Interviewer: A histidine sits beside an exposed strand at this site. What protein are we looking at?

Designer: The target is 3-dehydroquinate dehydratase from Pseudomonadota. Every structure and effect here is predicted, and none comes from a binding measurement.

Interviewer: The target's sequence is: MSKPIYVLNGPNLNLLGEREPEIYGYDTLADIEVRCAARAAQAGMTIDFRQTNFEGEIVEAVHEARRKACGIVINPAGLSFFSVSLLDALKSFAGPKVEVHLTNIHQREPLYHHSLISKTAHAVIAGAGAFGYEIAIDALVHRLVAKAA

The 72-residue minibinder starts as: QKYYLVIIIFFEDDPSEEDNPIEAILYDAKKNVLASASVRFKKPSEIDSKVDAAIKKLEKIYPAASEAPGFN

Predicted starting complex, target first:
Amino acid sequence: MSKPIYVLNGPNLNLLGEREPEIYGYDTLADIEVRCAARAAQAGMTIDFRQTNFEGEIVEAVHEARRKACGIVINPAGLSFFSVSLLDALKSFAGPKVEVHLTNIHQREPLYHHSLISKTAHAVIAGAGAFGYEIAIDALVHRLVAKAA
Amino acid sequence: QKYYLVIIIFFEDDPSEEDNPIEAILYDAKKNVLASASVRFKKPSEIDSKVDAAIKKLEKIYPAASEAPGFN
Repeated sequence: MSKPIYVLNGPNLNLLGEREPEIYGYDTLADIEVRCAARAAQAGMTIDFRQTNFEGEIVEAVHEARRKACGIVINPAGLSFFSVSLLDALKSFAGPKVEVHLTNIHQREPLYHHSLISKTAHAVIAGAGAFGYEIAIDALVHRLVAKAA
Repeated sequence: QKYYLVIIIFFEDDPSEEDNPIEAILYDAKKNVLASASVRFKKPSEIDSKVDAAIKKLEKIYPAASEAPGFN
């Protein structure tokens, strides 16, 4: 009956736990999915958890979310910094959106400081690694409850 | 990973005269909050400088925060 939270993951995130774990952490995306599902379930919610390396596929997932999701948690990965297509797709989704980054993008090179996606998000969470997804779900749930009240 | 330095930027849907919060939060490895600091911004163009301010504020409260992975 209730619509799931879409948790959308951009390019290269399928390699989490395998490459540069000292930077991105040791949790795999499968580990993150389990933790997201558990955290959402504590609030009576379900998730739809996806990853793609293709910009068009994540755009289509956002289009699908317009009909099927109550909210979006998104780690756009590198798409954050250049994808106007993803930004425009996310603007078309009326529900709450929370952006997550594994690393503290605001403390890296200036190229990484300005996510295009943040302009449409209700919150941006950075620097928490895999834990950031759980914080993002909490923030989204909080936003959903506040709107309903 | 011994510490998590977390940045949370909140954007209000319908801004009043109030500013938008940015939280810098330091967690230990067990996900307990060790310290936090907050600043506010009015325009998105302020975000970079305000994130830096929040982190500096956090470092004054808890100097070891500069040792967190990803802190730079």

Each trial changes the template, meaning the best binder so far. What does I9A/V51N do?

Designer: It is predicted to be very harmful. In the template, I9 on the binder's first strand pairs its backbone with target V124, and V51 on the first helix rests against that histidine, target H106. The variant has no reliable placement, perhaps because both changes remove nonpolar surface.

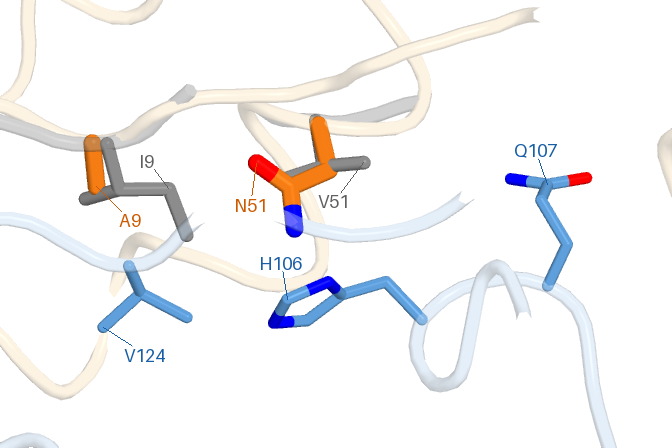
I9A/V51N is laid onto the template's pose near target H106, Q107 and V124, with old side chains gray, new ones orange and target residues blue. The close-ups each come from a single predicted structure, whose polar contacts are dashed; a bond that most other predictions lack is treated as absent in the text.

Interviewer: And D13L/D48Y?

Designer: The prediction is harmful. Binder loop residue D13 forms salt bridges with target R143 and K147, while helix residue D48 hydrogen-bonds to target H113 and H114. Losing these acids may be why the pose becomes uncertain.

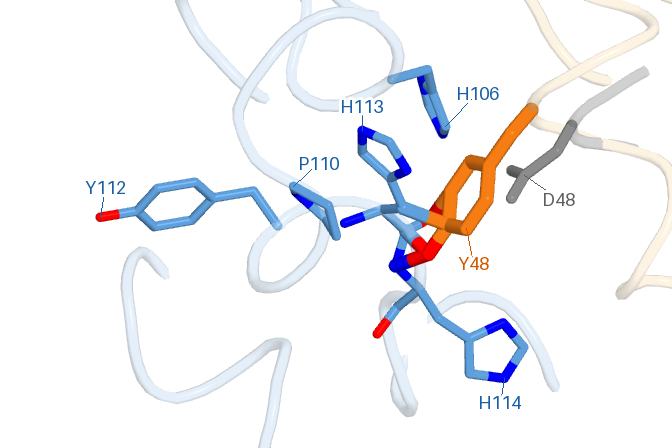
D48Y is shown with target H106, H113 and H114.

Interviewer: What about D48N/I55L?

Designer: That is predicted to be harmless, with no gain, so the template stays. Binder N48 keeps the hydrogen bond to target H113 but not H114, and L55, further along the helix, lies against target Q107 as isoleucine does.

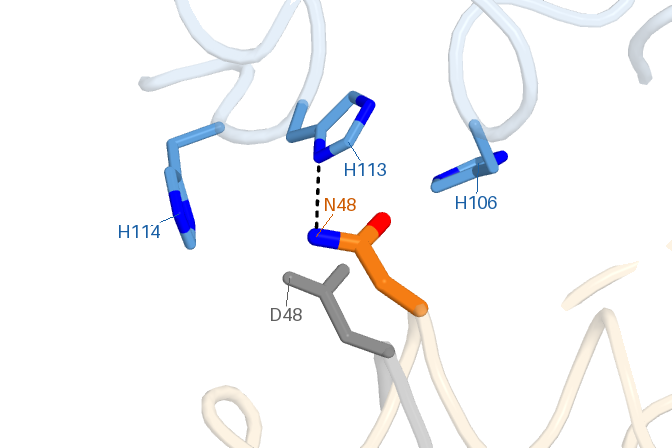
D48N is shown with target H106, H113 and H114.

Interviewer: How does F11M/Y27P fare?

Designer: It comes out as very harmful, with no dependable pose. Binder F11, just past the first strand, meets target H122, and Y27 on the second strand covers target F131 and I135. Proline removes that aromatic ring and may disrupt the strand, though either change could be responsible.

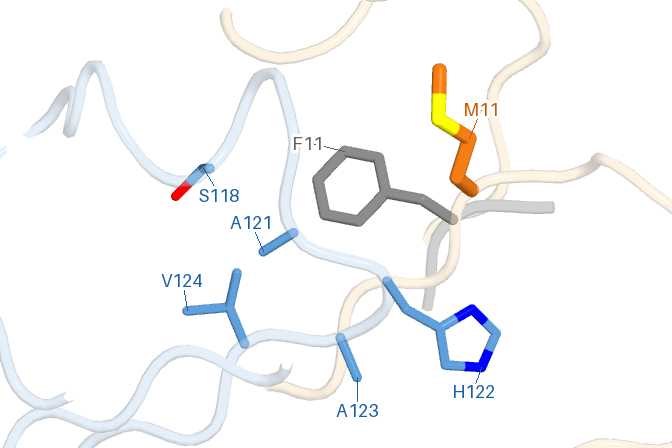
F11M is shown with target S118, H122 and V124.

Interviewer: And V6A/D48N?

Designer: This pair is predicted to be very helpful and becomes the template. On the first strand, V6 presses against target A128 and I135, whereas A6 only grazes them. Binder Y4 shifts from target A128 to F131, I7 gains contact with target A126, and N48 still bonds to target H113. Since D48N was part of a neutral pair, I suspect alanine lets the strand settle closer.

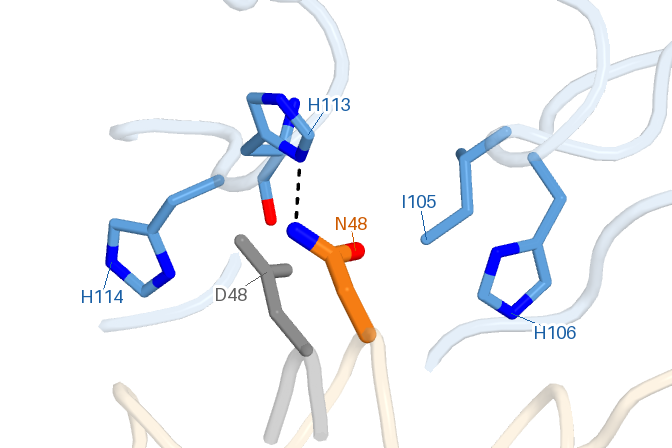
D48N is shown with target I105, H106, H113 and H114.

Interviewer: What happens with I7W/N72T?

Designer: A very harmful effect is predicted. Binder W7 keeps the strand's backbone bond to target A126 and adds contacts with target N104, I105, H106 and V124. The binder's terminal residue only brushes the target either way. The added contacts don't explain the decline.

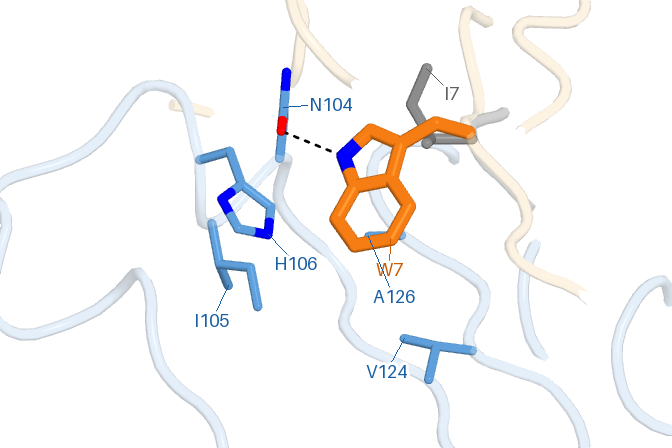
I7W is shown with target N104, I105, H106, V124 and A126.

Interviewer: And I9T/I55K?

Designer: It is predicted to be helpful, and both changes carry forward. Binder T9 keeps the backbone bond to target V124 while giving up side-chain packing there. K55 hydrogen-bonds to target Q107, where I55 only skims target N104. A long polar side chain may suit this polar patch, but neither change is tested alone.

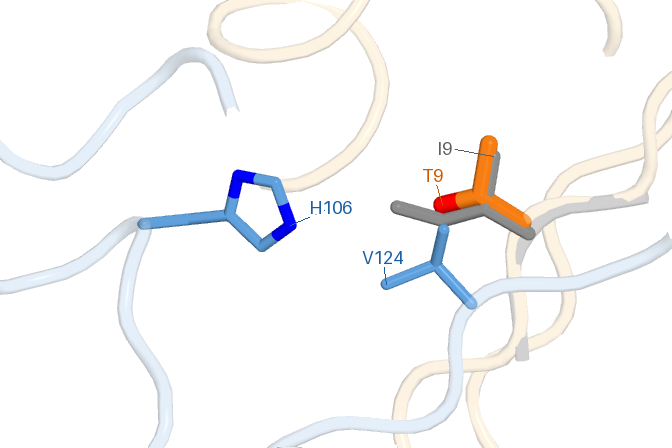
I9T is shown with target H106 and V124.

Interviewer: What about I7W/F10S?

Designer: Very harmful, by the prediction. Binder W7 again reaches target N104, while S10 largely gives up the contact that F10 makes with target A123. The helix contacts also shift, so the tryptophan may be displacing the binder, with serine leaving a nonpolar patch uncovered.

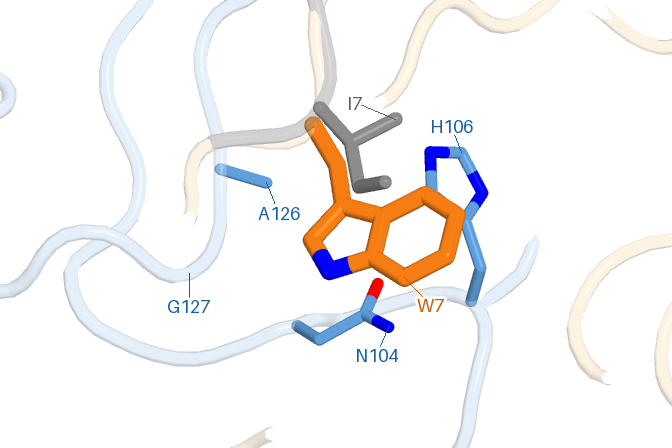
I7W is shown with target N104, H106, A126 and G127.

Interviewer: How about T9W/K31L?

Designer: The pair is predicted to be very harmful, and the binder cannot be placed reliably. Tryptophan may crowd the strand pairing at target V124. Binder loop residue K31, although close to the like charge of target R35, touches target F131 and forms a salt bridge with target E134, which leucine cannot make.

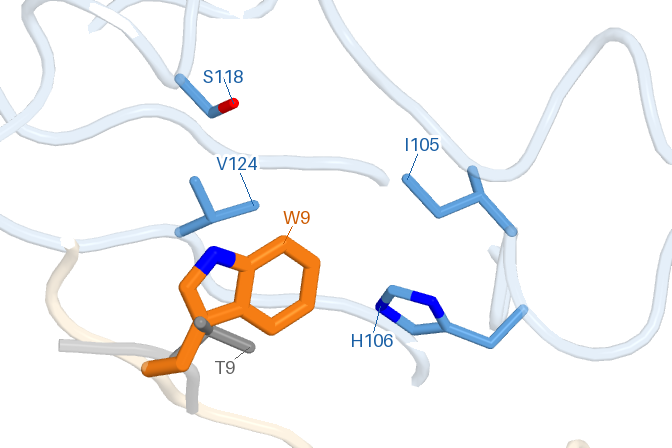
T9W is laid onto the template's pose near target I105, H106, S118 and V124.

Interviewer: And A6I/T9L?

Designer: Expect it to be very harmful. Binder A6 sits lightly against target A126, A128 and I135, and T9 pairs with target V124. Enlarging both leaves no trustworthy pose, plausibly because the bulk holds the backbones apart.

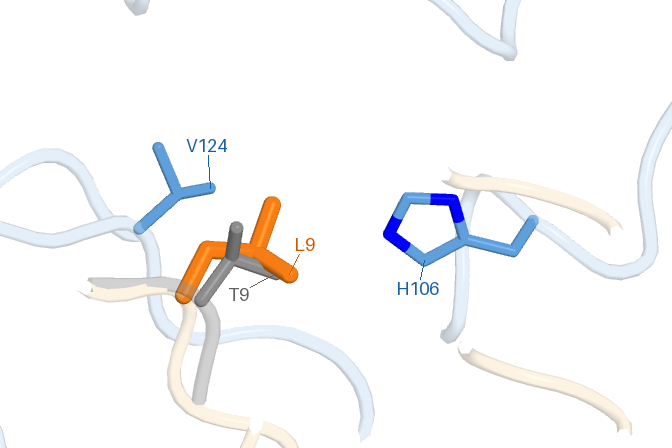
T9L is laid onto the template's pose near target H106 and V124.

Interviewer: What does A6M/D13E do?

Designer: It too is predicted to be very harmful, with the pose unresolved. Methionine may not fit where alanine faces target I135. Glutamate keeps the charge that binder D13 offers target R143, on a longer arm.

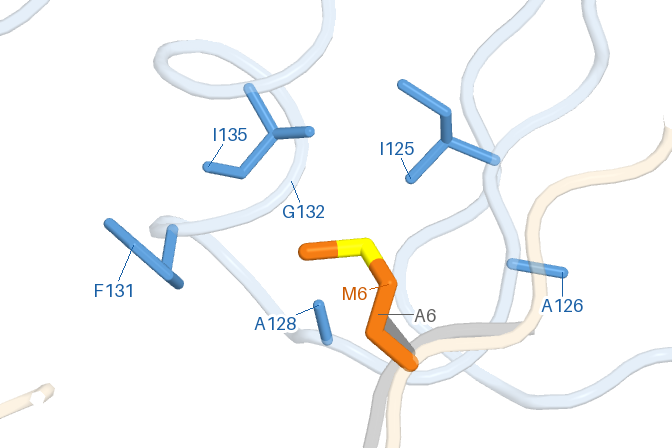
A6M is shown with target A126, A128, F131 and I135.

Interviewer: And D13E/N48H?

Designer: This is predicted to be harmless but no better, so the template is unchanged. Binder E13 keeps the salt bridge to target R143, which points toward A6M as the previous trial's problem. H48 stays against target H106 and H113 without asparagine's hydrogen bonds, suggesting those are dispensable.

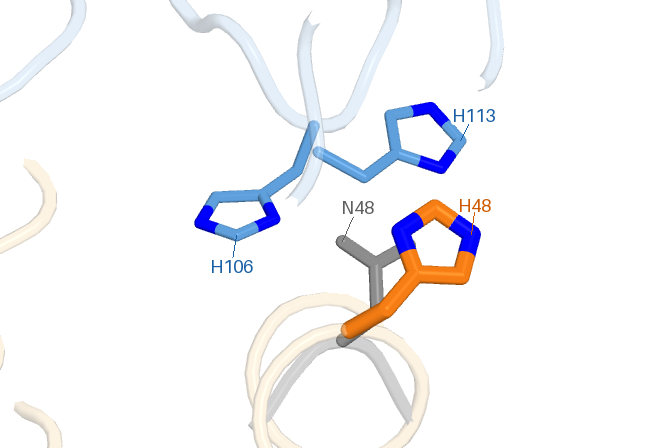
N48H is shown with target H106 and H113.

Interviewer: What about L5G/I7R?

Designer: The computed effect is very harmful. Binder L5 and I7 make backbone bonds to target A128 and A126, and the variant finds no convincing position. Glycine may loosen the strand, and arginine may be too long or too charged for this spot.

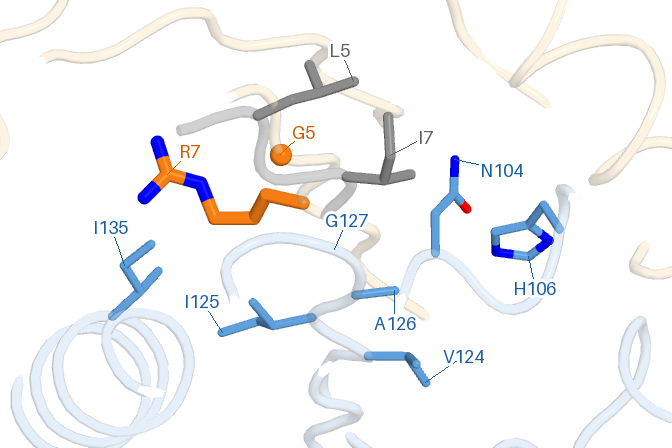
L5G/I7R is laid onto the template's pose near target N104, A126, G127 and I135.

Interviewer: How does F10W/D19G fare?

Designer: It is predicted to be helpful and becomes the template. Binder W10 keeps phenylalanine's contact with target A123 and extends to A139, while F11 gains packing against target H122. Binder loop position 19 has no lasting target contact before or after. The broader ring is a plausible cause, though glycine could help indirectly.

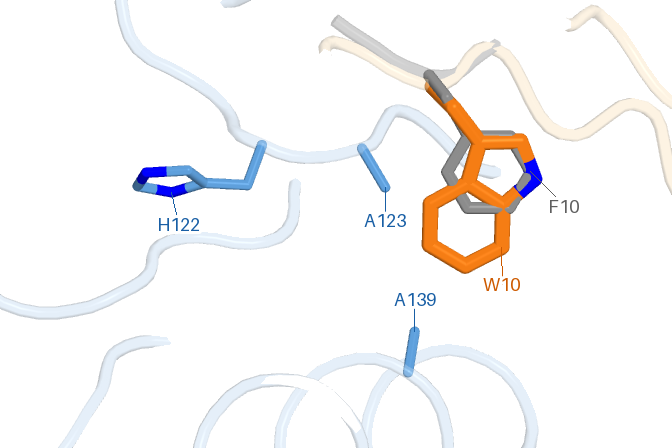
F10W is shown with target H122, A123 and A139.

Interviewer: And A6I/I7V?

Designer: That is predicted to be very harmful. Binder I6 presses on target A128, F131 and I135, and V7 keeps the backbone bond to target A126. However, Y27 loses target I135, and the helix loses hydrogen bonds to target Q107 and the H106 backbone. Bulk at position 6 may lever other contacts away.

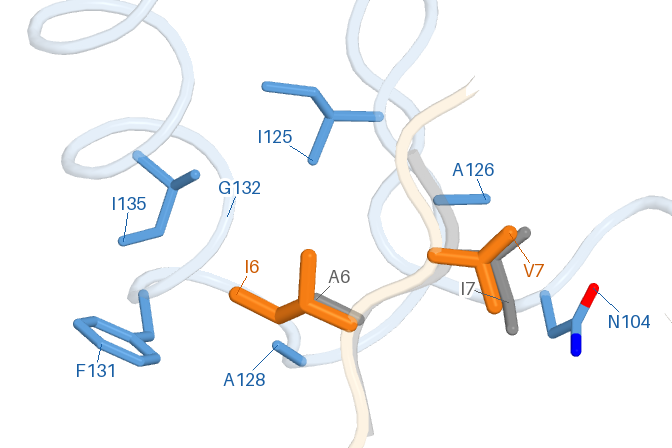
A6I/I7V is shown with target A126, A128, F131 and I135.

Interviewer: What about F11A/D13T?

Designer: The prediction is harmful. Binder A11 retains the backbone bond to target H122 but loses the ring's contacts with target S118 and H122. T13 scarcely reaches target R143, so the salt bridge goes. Either loss could matter.

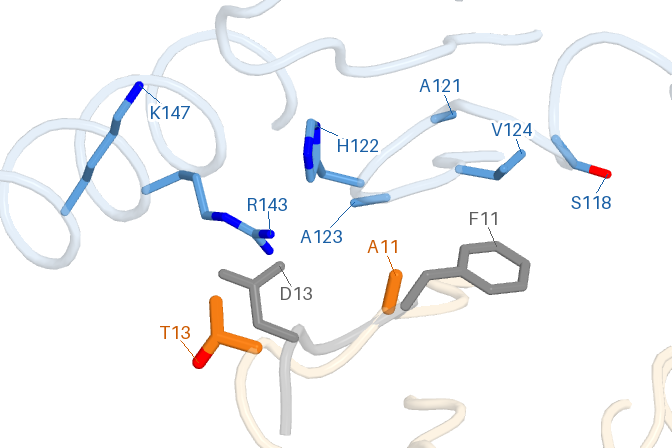
F11A/D13T is shown with target S118, H122, R143 and K147.

Interviewer: Which design is best overall?

Designer: The one carrying V6A/I9T/F10W/D19G/D48N/I55K, which is predicted to be far better than the start and has a confidently modelled interface.

Its sequence is: QKYYLAIITWFEDDPSEEGNPIEAILYDAKKNVLASASVRFKKPSEINSKVDAAKKKLEKIYPAASEAPGFN

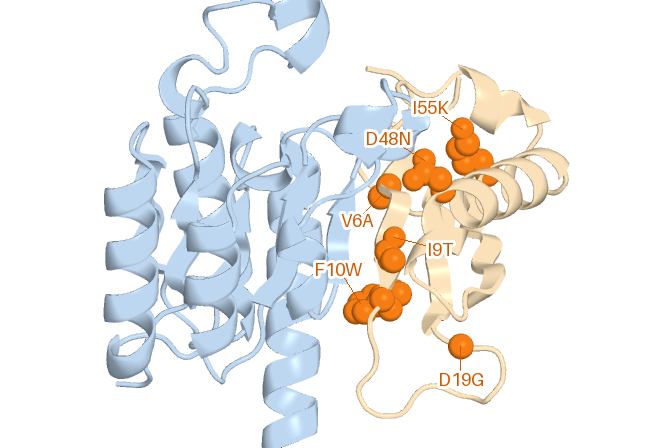
The final complex shows the target in pale blue and the binder in pale orange, with side chains that differ from the start as orange spheres.

Interviewer: So what does this target want from a binder?

Designer: The predictions favor backbone pairing, with binder positions 5, 7, 9 and 11 bonded to target A128, A126, V124 and H122. Side-chain preferences are inferred from paired changes. They point to alanine at 6, isoleucine at 7 and threonine at 9, with large rings at 10, over target A123 and A139, and at 11, against target H122.

Around that strand, they favor an acid at 13 for target R143, tyrosine at 27 over target F131 and I135, and lysine at 31 near target E134. On the helix, they favor a polar residue at 48 by target H113, valine at 51 against target H106, and lysine at 55 toward target Q107. They disfavor extra bulk at 6, 7 and 9, even when it adds contacts, and glycine or proline in the contacting strands.